User: The target is a MarR family winged helix-turn-helix transcriptional regulator from Paraburkholderia.

Target sequence: MHSKDHQSDYCFALRQASRHISKLYERHLSEAGITPTQFSILSTLGHCSSLTMAELAKAMVMDRTTLVRALQPLFRRGFVAVPAAGQNNRRLRVVLTSSGLTKLDEAAAHWAAAQASFERSFGPQQAVHLQSELFRMTNDVSDR

Starting minibinder: MLTWKERAEAIYERLKKNQKPPIYLYSFLPRLAELIDEADIEGKSDEEMEELKEIYRERLKEEIEEEKKNA

Here is the predicted structure of the unmutated complex.
Amino acid sequence: MHSKDHQSDYCFALRQASRHISKLYERHLSEAGITPTQFSILSTLGHCSSLTMAELAKAMVMDRTTLVRALQPLFRRGFVAVPAAGQNNRRLRVVLTSSGLTKLDEAAAHWAAAQASFERSFGPQQAVHLQSELFRMTNDVSDR
Amino acid sequence: MLTWKERAEAIYERLKKNQKPPIYLYSFLPRLAELIDEADIEGKSDEEMEELKEIYRERLKEEIEEEKKNA
């Protein structure tokens, strides 16, 4: 009963929830040899043709330093690249390689298993509602 | 007055002198990414921008090679 007596703290509750769900996704995505953060980076790049470092950092809710360091293993494994210079491409951009796309496709089944596991445990409707509220928290409300 | 390329190279040499591979590259690459964005904001020429991006590509390649040695 000690956890129910815990002081109300929205930040602490979110940090606990984040650690819990991260372990679930980590377990599933390890079967594809990538972390949940790495999957999120590859997935974000898979939905966009390319992003600048600043744009990718914003999408990942990371500062620039954290993002660049997170990208290093992906560069080393050949999943992402900095394309050659082109017209109207003054800043650094990051793109998903064909190898990265293959890895993303491989990981997608494991990600889907993690999604299903969370929904089974938390409740499918409750999970969808939770995600909607978290997006509202991070996207529209804070900018207003 | 140092060019932006000379600033980047000075930062790289200072870090390399004070840290082991690949640690100095972990420190340098985020700094250079910021410098590239700052240079664009300051309106530096396309040639200057390409020089900075080429440094990034060269040092990224170096970082990958250094990690292979230590893996």

Advisor: All structures and effects on binding here are computed predictions, not measurements.

User: Binder Ala39, in helix 2, only grazes target Arg90. Where does Ala39Leu land relative to the starting design?

Advisor: Far below it in predicted binding, so the start remains the incumbent. The variant has no reliable placement on the target. Leucine may be too bulky here, though so faint a contact explains little.

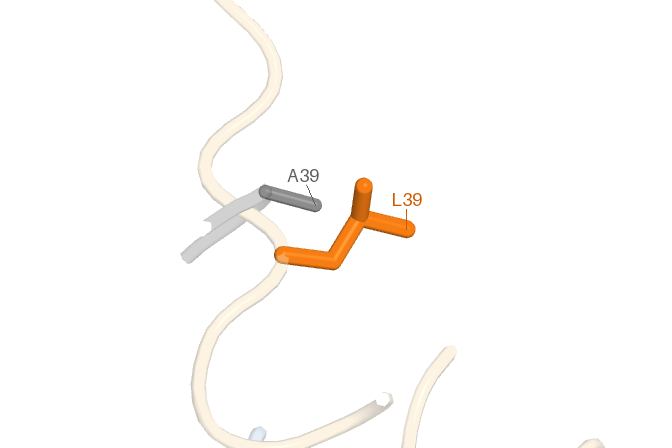
Ala39Leu is overlaid on the earlier pose, old side chain gray and new orange, with no target residue (blue in other close-ups) near enough to draw. Throughout, dashed lines are the polar contacts of just the one model drawn; a bond that most other predictions lack is treated as absent in the text.

User: Binder Asp37 forms a salt bridge with target Arg64 and rests against Arg91, while binder Gly43, in a loop, brushes target Arg90. How would binding shift with Asp37Tyr + Gly43Trp?

Advisor: It is predicted to weaken sharply, and no convincing complex forms. Losing an acid among arginines could be responsible, as could crowding the loop.

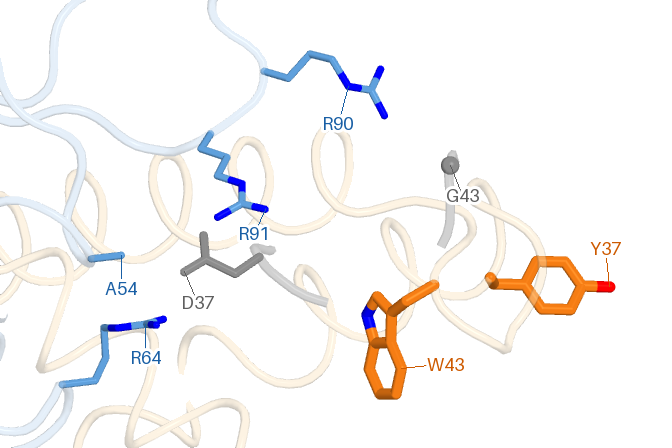
Asp37Tyr + Gly43Trp is overlaid on the earlier pose beside target Ala54, Arg64, Arg90 and Arg91.

User: In binder helix 3, Lys53 hydrogen-bonds to the backbone of target Asn89 and Arg90 and touches Arg90 and Leu92. Binder Leu60 meets target Phe75. Does Lys53Leu + Leu60Trp gain or lose affinity?

Advisor: It loses much of its predicted affinity, and its docking is uncertain. Leucine cannot make lysine's side-chain hydrogen bonds, but the large tryptophan may share the blame.

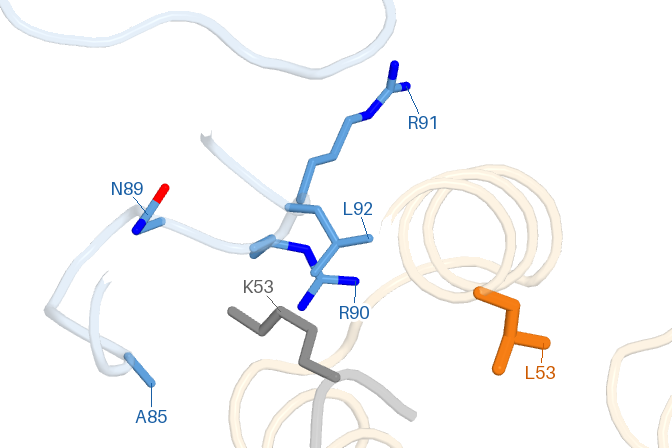
Lys53Leu is overlaid on the earlier pose near target Asn89, Arg90 and Leu92.

User: Where does Lys53Tyr land, replacing just that backbone-bonding lysine?

Advisor: Below the incumbent in the prediction, with no dependable pose. A rigid ring probably reaches the target loop's carbonyls less easily than a flexible, positively charged side chain.

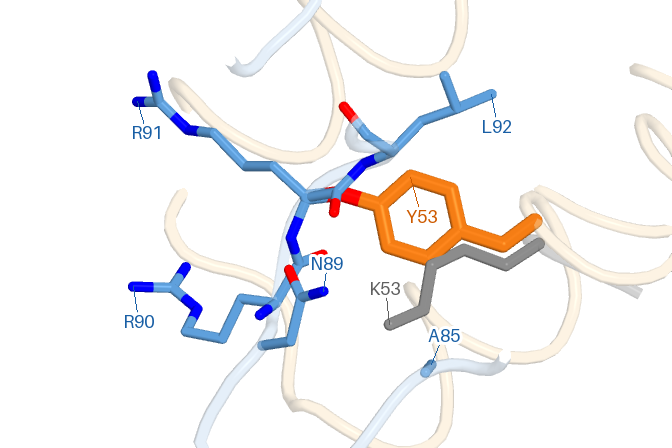
Lys53Tyr appears with target Ala85, Asn89, Arg90, Arg91 and Leu92.

User: Binder Pro30, in helix 2, touches target Thr65 and Val68, and binder Lys44, in the loop, hydrogen-bonds through its backbone to target Arg90. How would binding shift with Pro30Leu + Lys44Glu?

Advisor: It is expected to weaken greatly. There is no trustworthy complex to inspect, and this pair cannot separate the effect of the leucine from that of reversing the loop residue's charge.

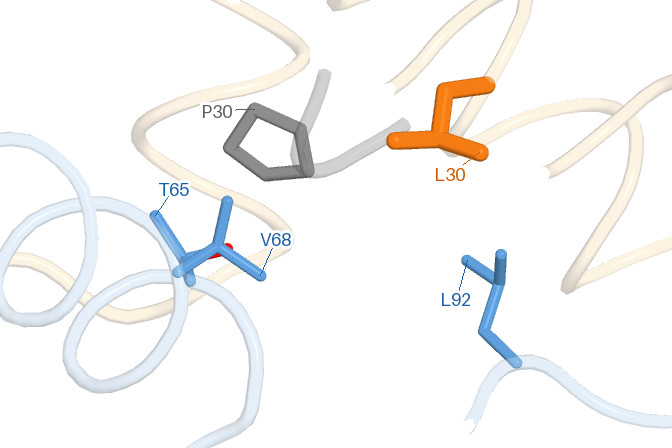
Pro30Leu is overlaid on the earlier pose beside target Thr65, Val68 and Leu92.

User: Does Gly43Trp alone, at the loop glycine that skims target Arg90, gain or lose affinity?

Advisor: It loses heavily in predicted affinity and finds no settled position. This swap is damaging even without Asp37Tyr, perhaps because the loop needs glycine's small size or backbone freedom.

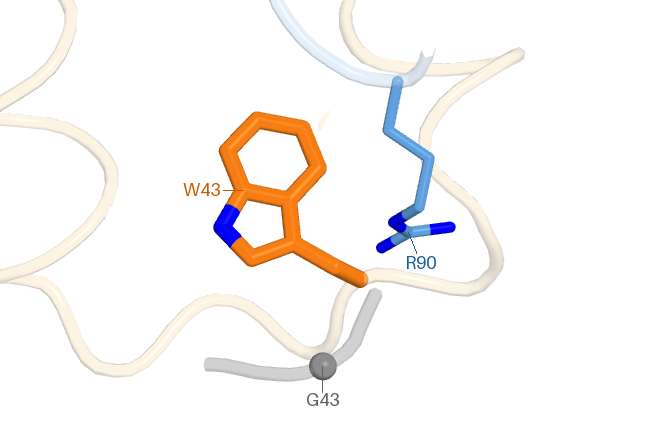
Gly43Trp is overlaid on the earlier pose next to target Arg90.

User: Binder Glu34, in helix 2, scarcely reaches target Arg64 and Thr65. Where does Glu34Val land?

Advisor: Above the incumbent in predicted binding, so it takes over. Valine nestles against target Met53 and Arg64, and the binder shifts. Binder Tyr26 now meets target Phe75 and Arg76, and binder Pro30 trades target Thr65 for Phe75. Binder Asp37 loses its salt bridge to target Arg64, and binder Leu60 leaves Phe75. A compact nonpolar group probably suits the methionine and the arginine's hydrocarbon stem better than a carboxylate does.

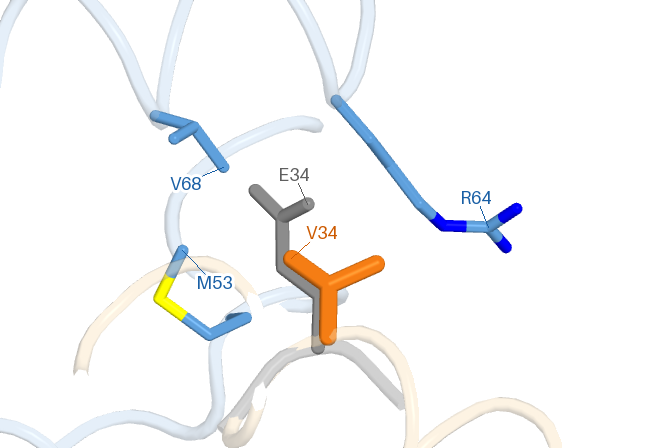
Glu34Val appears with target Met53, Arg64 and Val68, the old binder overlaid on the new pose.

User: Binder Ile36, in helix 2, leans on target Leu92. Binder Lys53 now touches target Ala85 and Leu92 and bonds to the Asn89 backbone. How would binding shift with Ile36Val + Lys53Arg?

Advisor: It is predicted to weaken. Valine touches target Arg91 and Leu92, while arginine keeps Ala85 and Asn89 but leaves Leu92. Binder Tyr56 gains a hydrogen bond to the target's Val82 backbone. Thinner packing around Leu92 may be the cost, though neither swap is isolated.

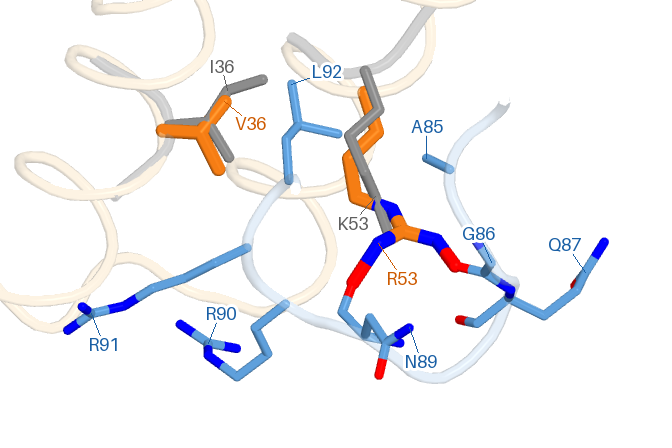
Ile36Val + Lys53Arg appears with target Ala85, Asn89, Arg91 and Leu92.

User: Does Ile36His, at that same contact with target Leu92, gain or lose affinity?

Advisor: Its modelled affinity falls steeply, and the binding arrangement is unresolved. A flat, polar ring is probably a poor substitute for an aliphatic side chain against leucine.

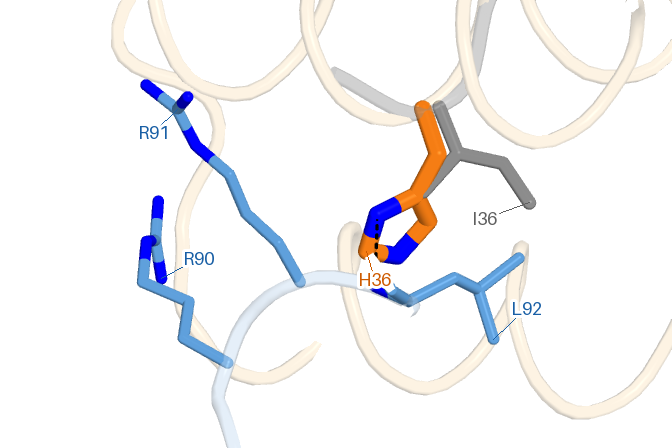
Ile36His appears with target Arg90, Arg91 and Leu92.

User: And where does Ile36Lys land, with lysine replacing the isoleucine on target Leu92?

Advisor: Far below the incumbent in predicted binding, again without a credible pose. Lysine likely brings charge into a greasy contact, close to the target's already positive Arg90 and Arg91.

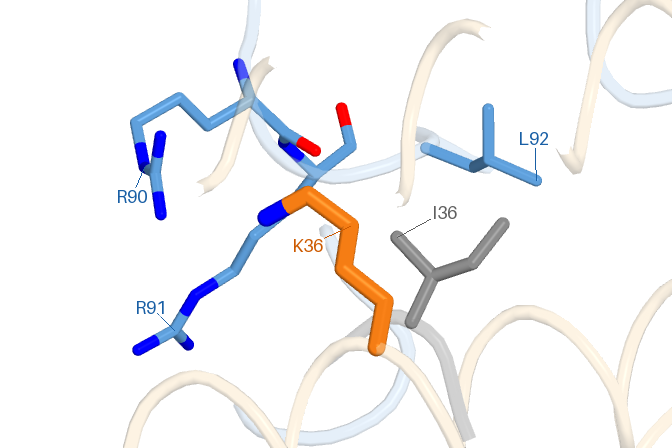
Ile36Lys is overlaid on the earlier pose near target Arg90, Arg91 and Leu92.

User: Binder Pro30 now lies against target Val68, Leu71 and Phe75. How would binding shift with Pro30Leu alone?

Advisor: It is predicted to strengthen greatly, and the swap joins Glu34Val in the incumbent. Leucine keeps those partners and adds target Gln72. Nearby, binder Ser27 hydrogen-bonds to Gln72, and binder Leu29 and Arg31 reach target Phe75 and Val68, respectively. Leucine plausibly fills this hydrophobic patch better and, unlike proline, offers a backbone NH to its helix. Its earlier failure could reflect either Lys44Glu or the pose before Glu34Val.

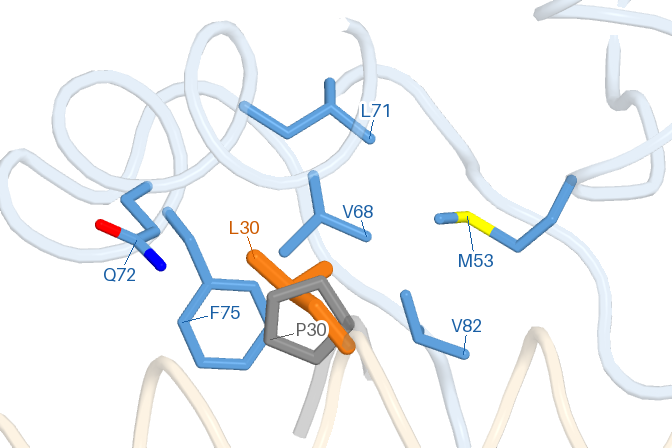
Pro30Leu appears with target Val68, Leu71, Gln72 and Phe75.

User: Binder Asp37 now hydrogen-bonds to the backbone of target Met53 and Ala54 and touches Arg91. Binder Asp46, in helix 3, pairs its charge with target Arg90. Does Asp37Ile + Asp46Gln gain or lose affinity?

Advisor: It loses a great deal of computed affinity and cannot be placed with confidence. Isoleucine's side chain cannot accept hydrogen bonds, and glutamine cannot form a salt bridge, so either loss could matter.

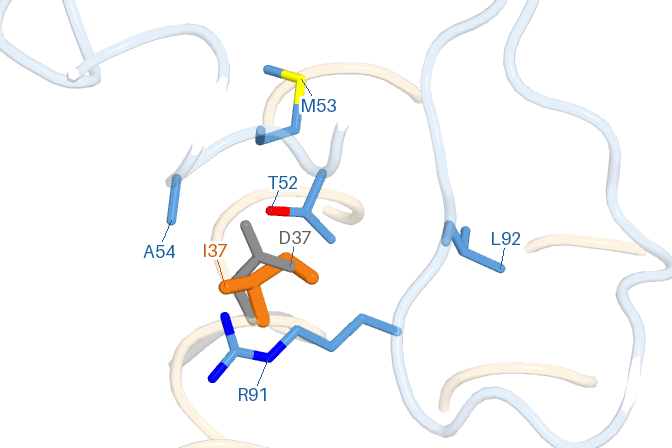
Asp37Ile is overlaid on the earlier pose beside target Met53, Ala54 and Arg91.

User: Binder Lys53 currently bonds to the backbone of target Asn89 and Arg90 and lies along Arg90. Where does Lys53Arg land by itself?

Advisor: On par in predicted binding, so lysine stays. Arginine retains only the bond to the Arg90 backbone, which suggests that another long, positive hydrogen-bond donor is enough. It also casts suspicion on Ile36Val in the earlier pair, although the incumbent has since changed.

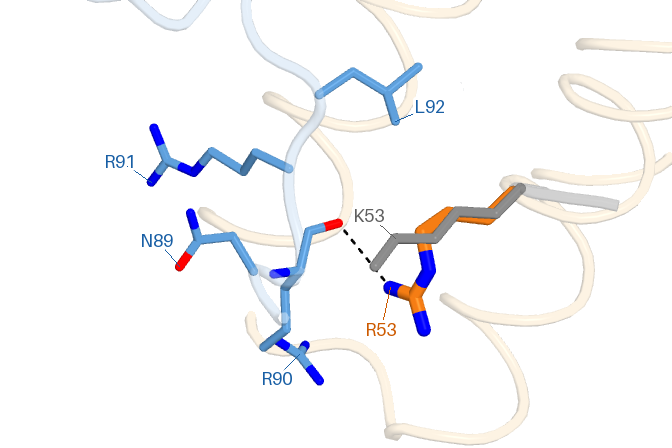
Lys53Arg appears with target Asn89, Arg90, Arg91 and Leu92.

User: Binder Ile41, in helix 2, touches target Arg91, and binder Lys44 bonds through its backbone to target Arg90. How would binding shift with Ile41Glu + Lys44Ala?

Advisor: It is expected to strengthen, and both swaps enter the incumbent. Glutamate forms salt bridges with target Arg64 and Arg91, alanine preserves the backbone bond, and binder Asp37 settles against target Ala54. The new charge pairs are a plausible cause, but removing a lysine near arginines may help too.

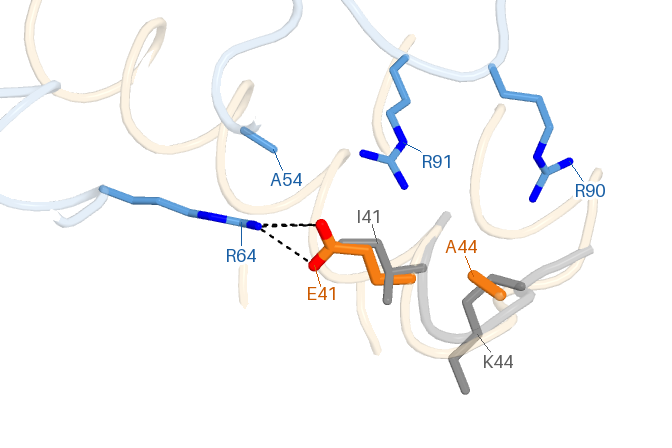
Ile41Glu + Lys44Ala appears with target Ala54, Arg64, Arg90 and Arg91.

User: Binder Met49, in helix 3, rests on target Arg90. Does Met49Tyr gain or lose affinity?

Advisor: It loses predicted affinity. Tyrosine still meets Arg90, but binder Asp40 stops packing there. Binder Leu60 replaces Arg57 against target Ala84, and binder Glu41 adds packing with target Arg91. These exchanges give no clear explanation, though flexible methionine may fit around the arginine better.

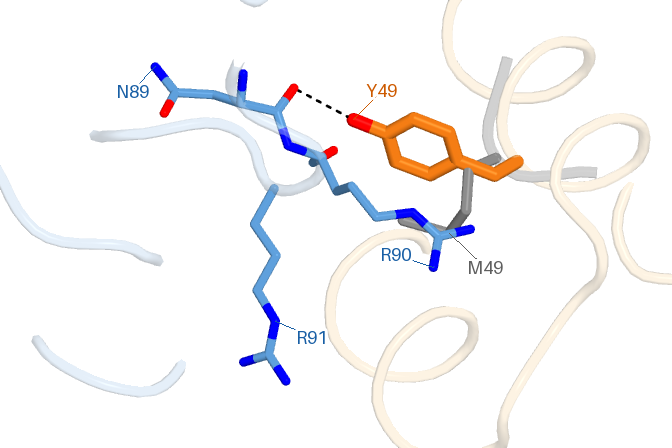
Met49Tyr appears with target Asn89, Arg90 and Arg91.

User: Where does Ile36Met land, back at the isoleucine touching target Leu92?

Advisor: Level with the incumbent in modelled binding, so isoleucine stays. Methionine keeps the Leu92 contact, binder Lys53 gains a bond to the target's Gly86 backbone, and binder Ala33 loses target Met53. Taken with the histidine, lysine and valine variants, this suggests the position needs a nonpolar side chain of about isoleucine's size.

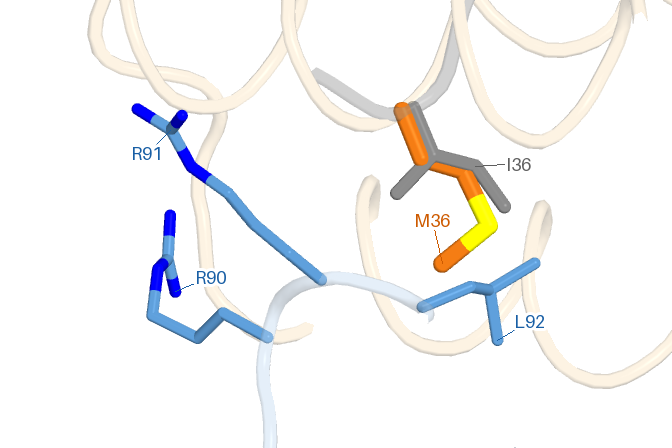
Ile36Met appears with target Arg90, Arg91 and Leu92.

User: In helix 2, binder Ala33 touches target Met53 and Leu92, and binder Asp40 both packs and forms salt bridges with target Arg90 and Arg91. How would binding shift with Ala33Leu + Asp40Glu?

Advisor: It is predicted to weaken. Both positions keep their partners, leucine adds target Val82, and binder Asp37 and Glu41 engage target Arg91 further. However, binder Tyr56 loses its bond to the Val82 backbone, and both it and binder Arg57 leave target Ala84. Extra bulk from either swap may push helix 3 off the target loop.

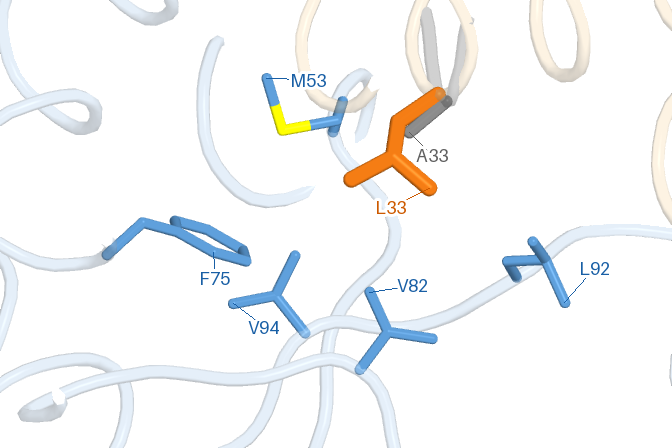
Ala33Leu appears with target Met53, Phe75, Val82, Leu92 and Val94.

User: Binder Val34 sits against target Met53 and Arg64. Does Val34His gain or lose affinity?

Advisor: It suffers a large predicted loss. Histidine touches the same residues, so the contacts alone do not explain the drop. Like the original glutamate, it may be too large or too polar for this spot.

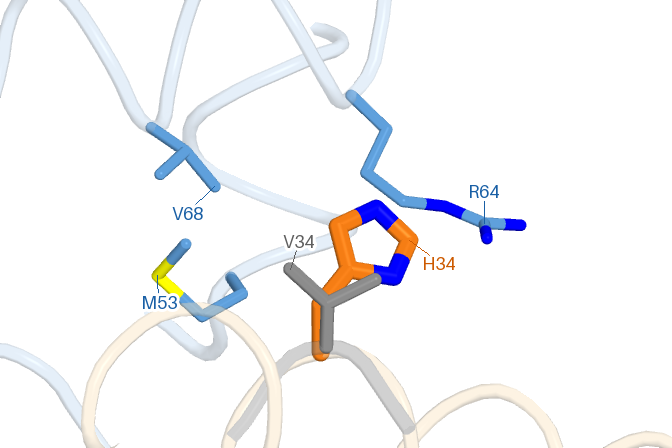
Val34His appears with target Met53, Arg64 and Val68.

User: Which design is best overall?

Advisor: The incumbent carrying Pro30Leu + Glu34Val + Ile41Glu + Lys44Ala. It is predicted to bind far better than the start, with a confidently modelled interface.

Its sequence is: MLTWKERAEAIYERLKKNQKPPIYLYSFLLRLAVLIDEADEEGASDEEMEELKEIYRERLKEEIEEEKKNA

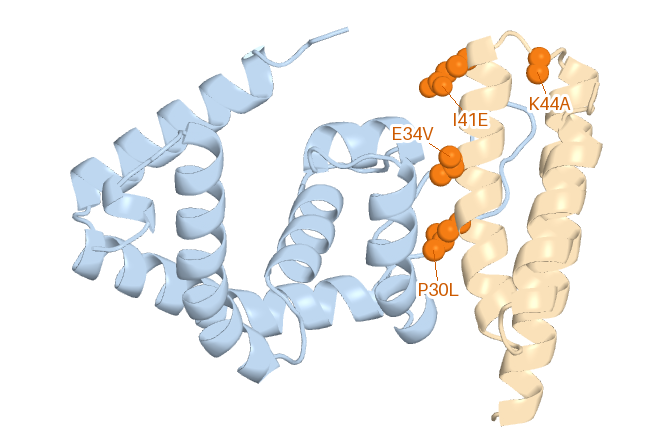
The whole final complex shows the target in pale blue and the binder in pale orange, with side chains that differ from the start as orange spheres.

User: What does this target want from a binder?

Advisor: The predictions favor a binder whose helix 2 presents a nonpolar stretch followed by an acidic one. Binder Leu30 covers target Val68, Leu71 and Phe75, supported by binder Tyr26 and Leu29. A compact valine at binder position 34 meets target Met53 and Arg64, and isoleucine or methionine at 36 covers target Leu92.

Among the binder's acids, Asp37 bonds to the backbone of target Met53 and Ala54, while Asp40, Glu41 and helix 3's Asp46 pair with the target's cluster of Arg64, Arg90 and Arg91. The predictions also favor glycine at binder position 43, methionine at 49, and lysine or arginine at 53 to reach the target loop's backbone, with binder Tyr56 seated against target Val82.

They disfavor polar or charged side chains at binder positions 34 and 36, added bulk at 39 and 43, and tyrosine at 49 or 53. Removing the acids at 37 and 46, or enlarging 33 and 40, also looks unfavorable, though that evidence comes only from paired swaps.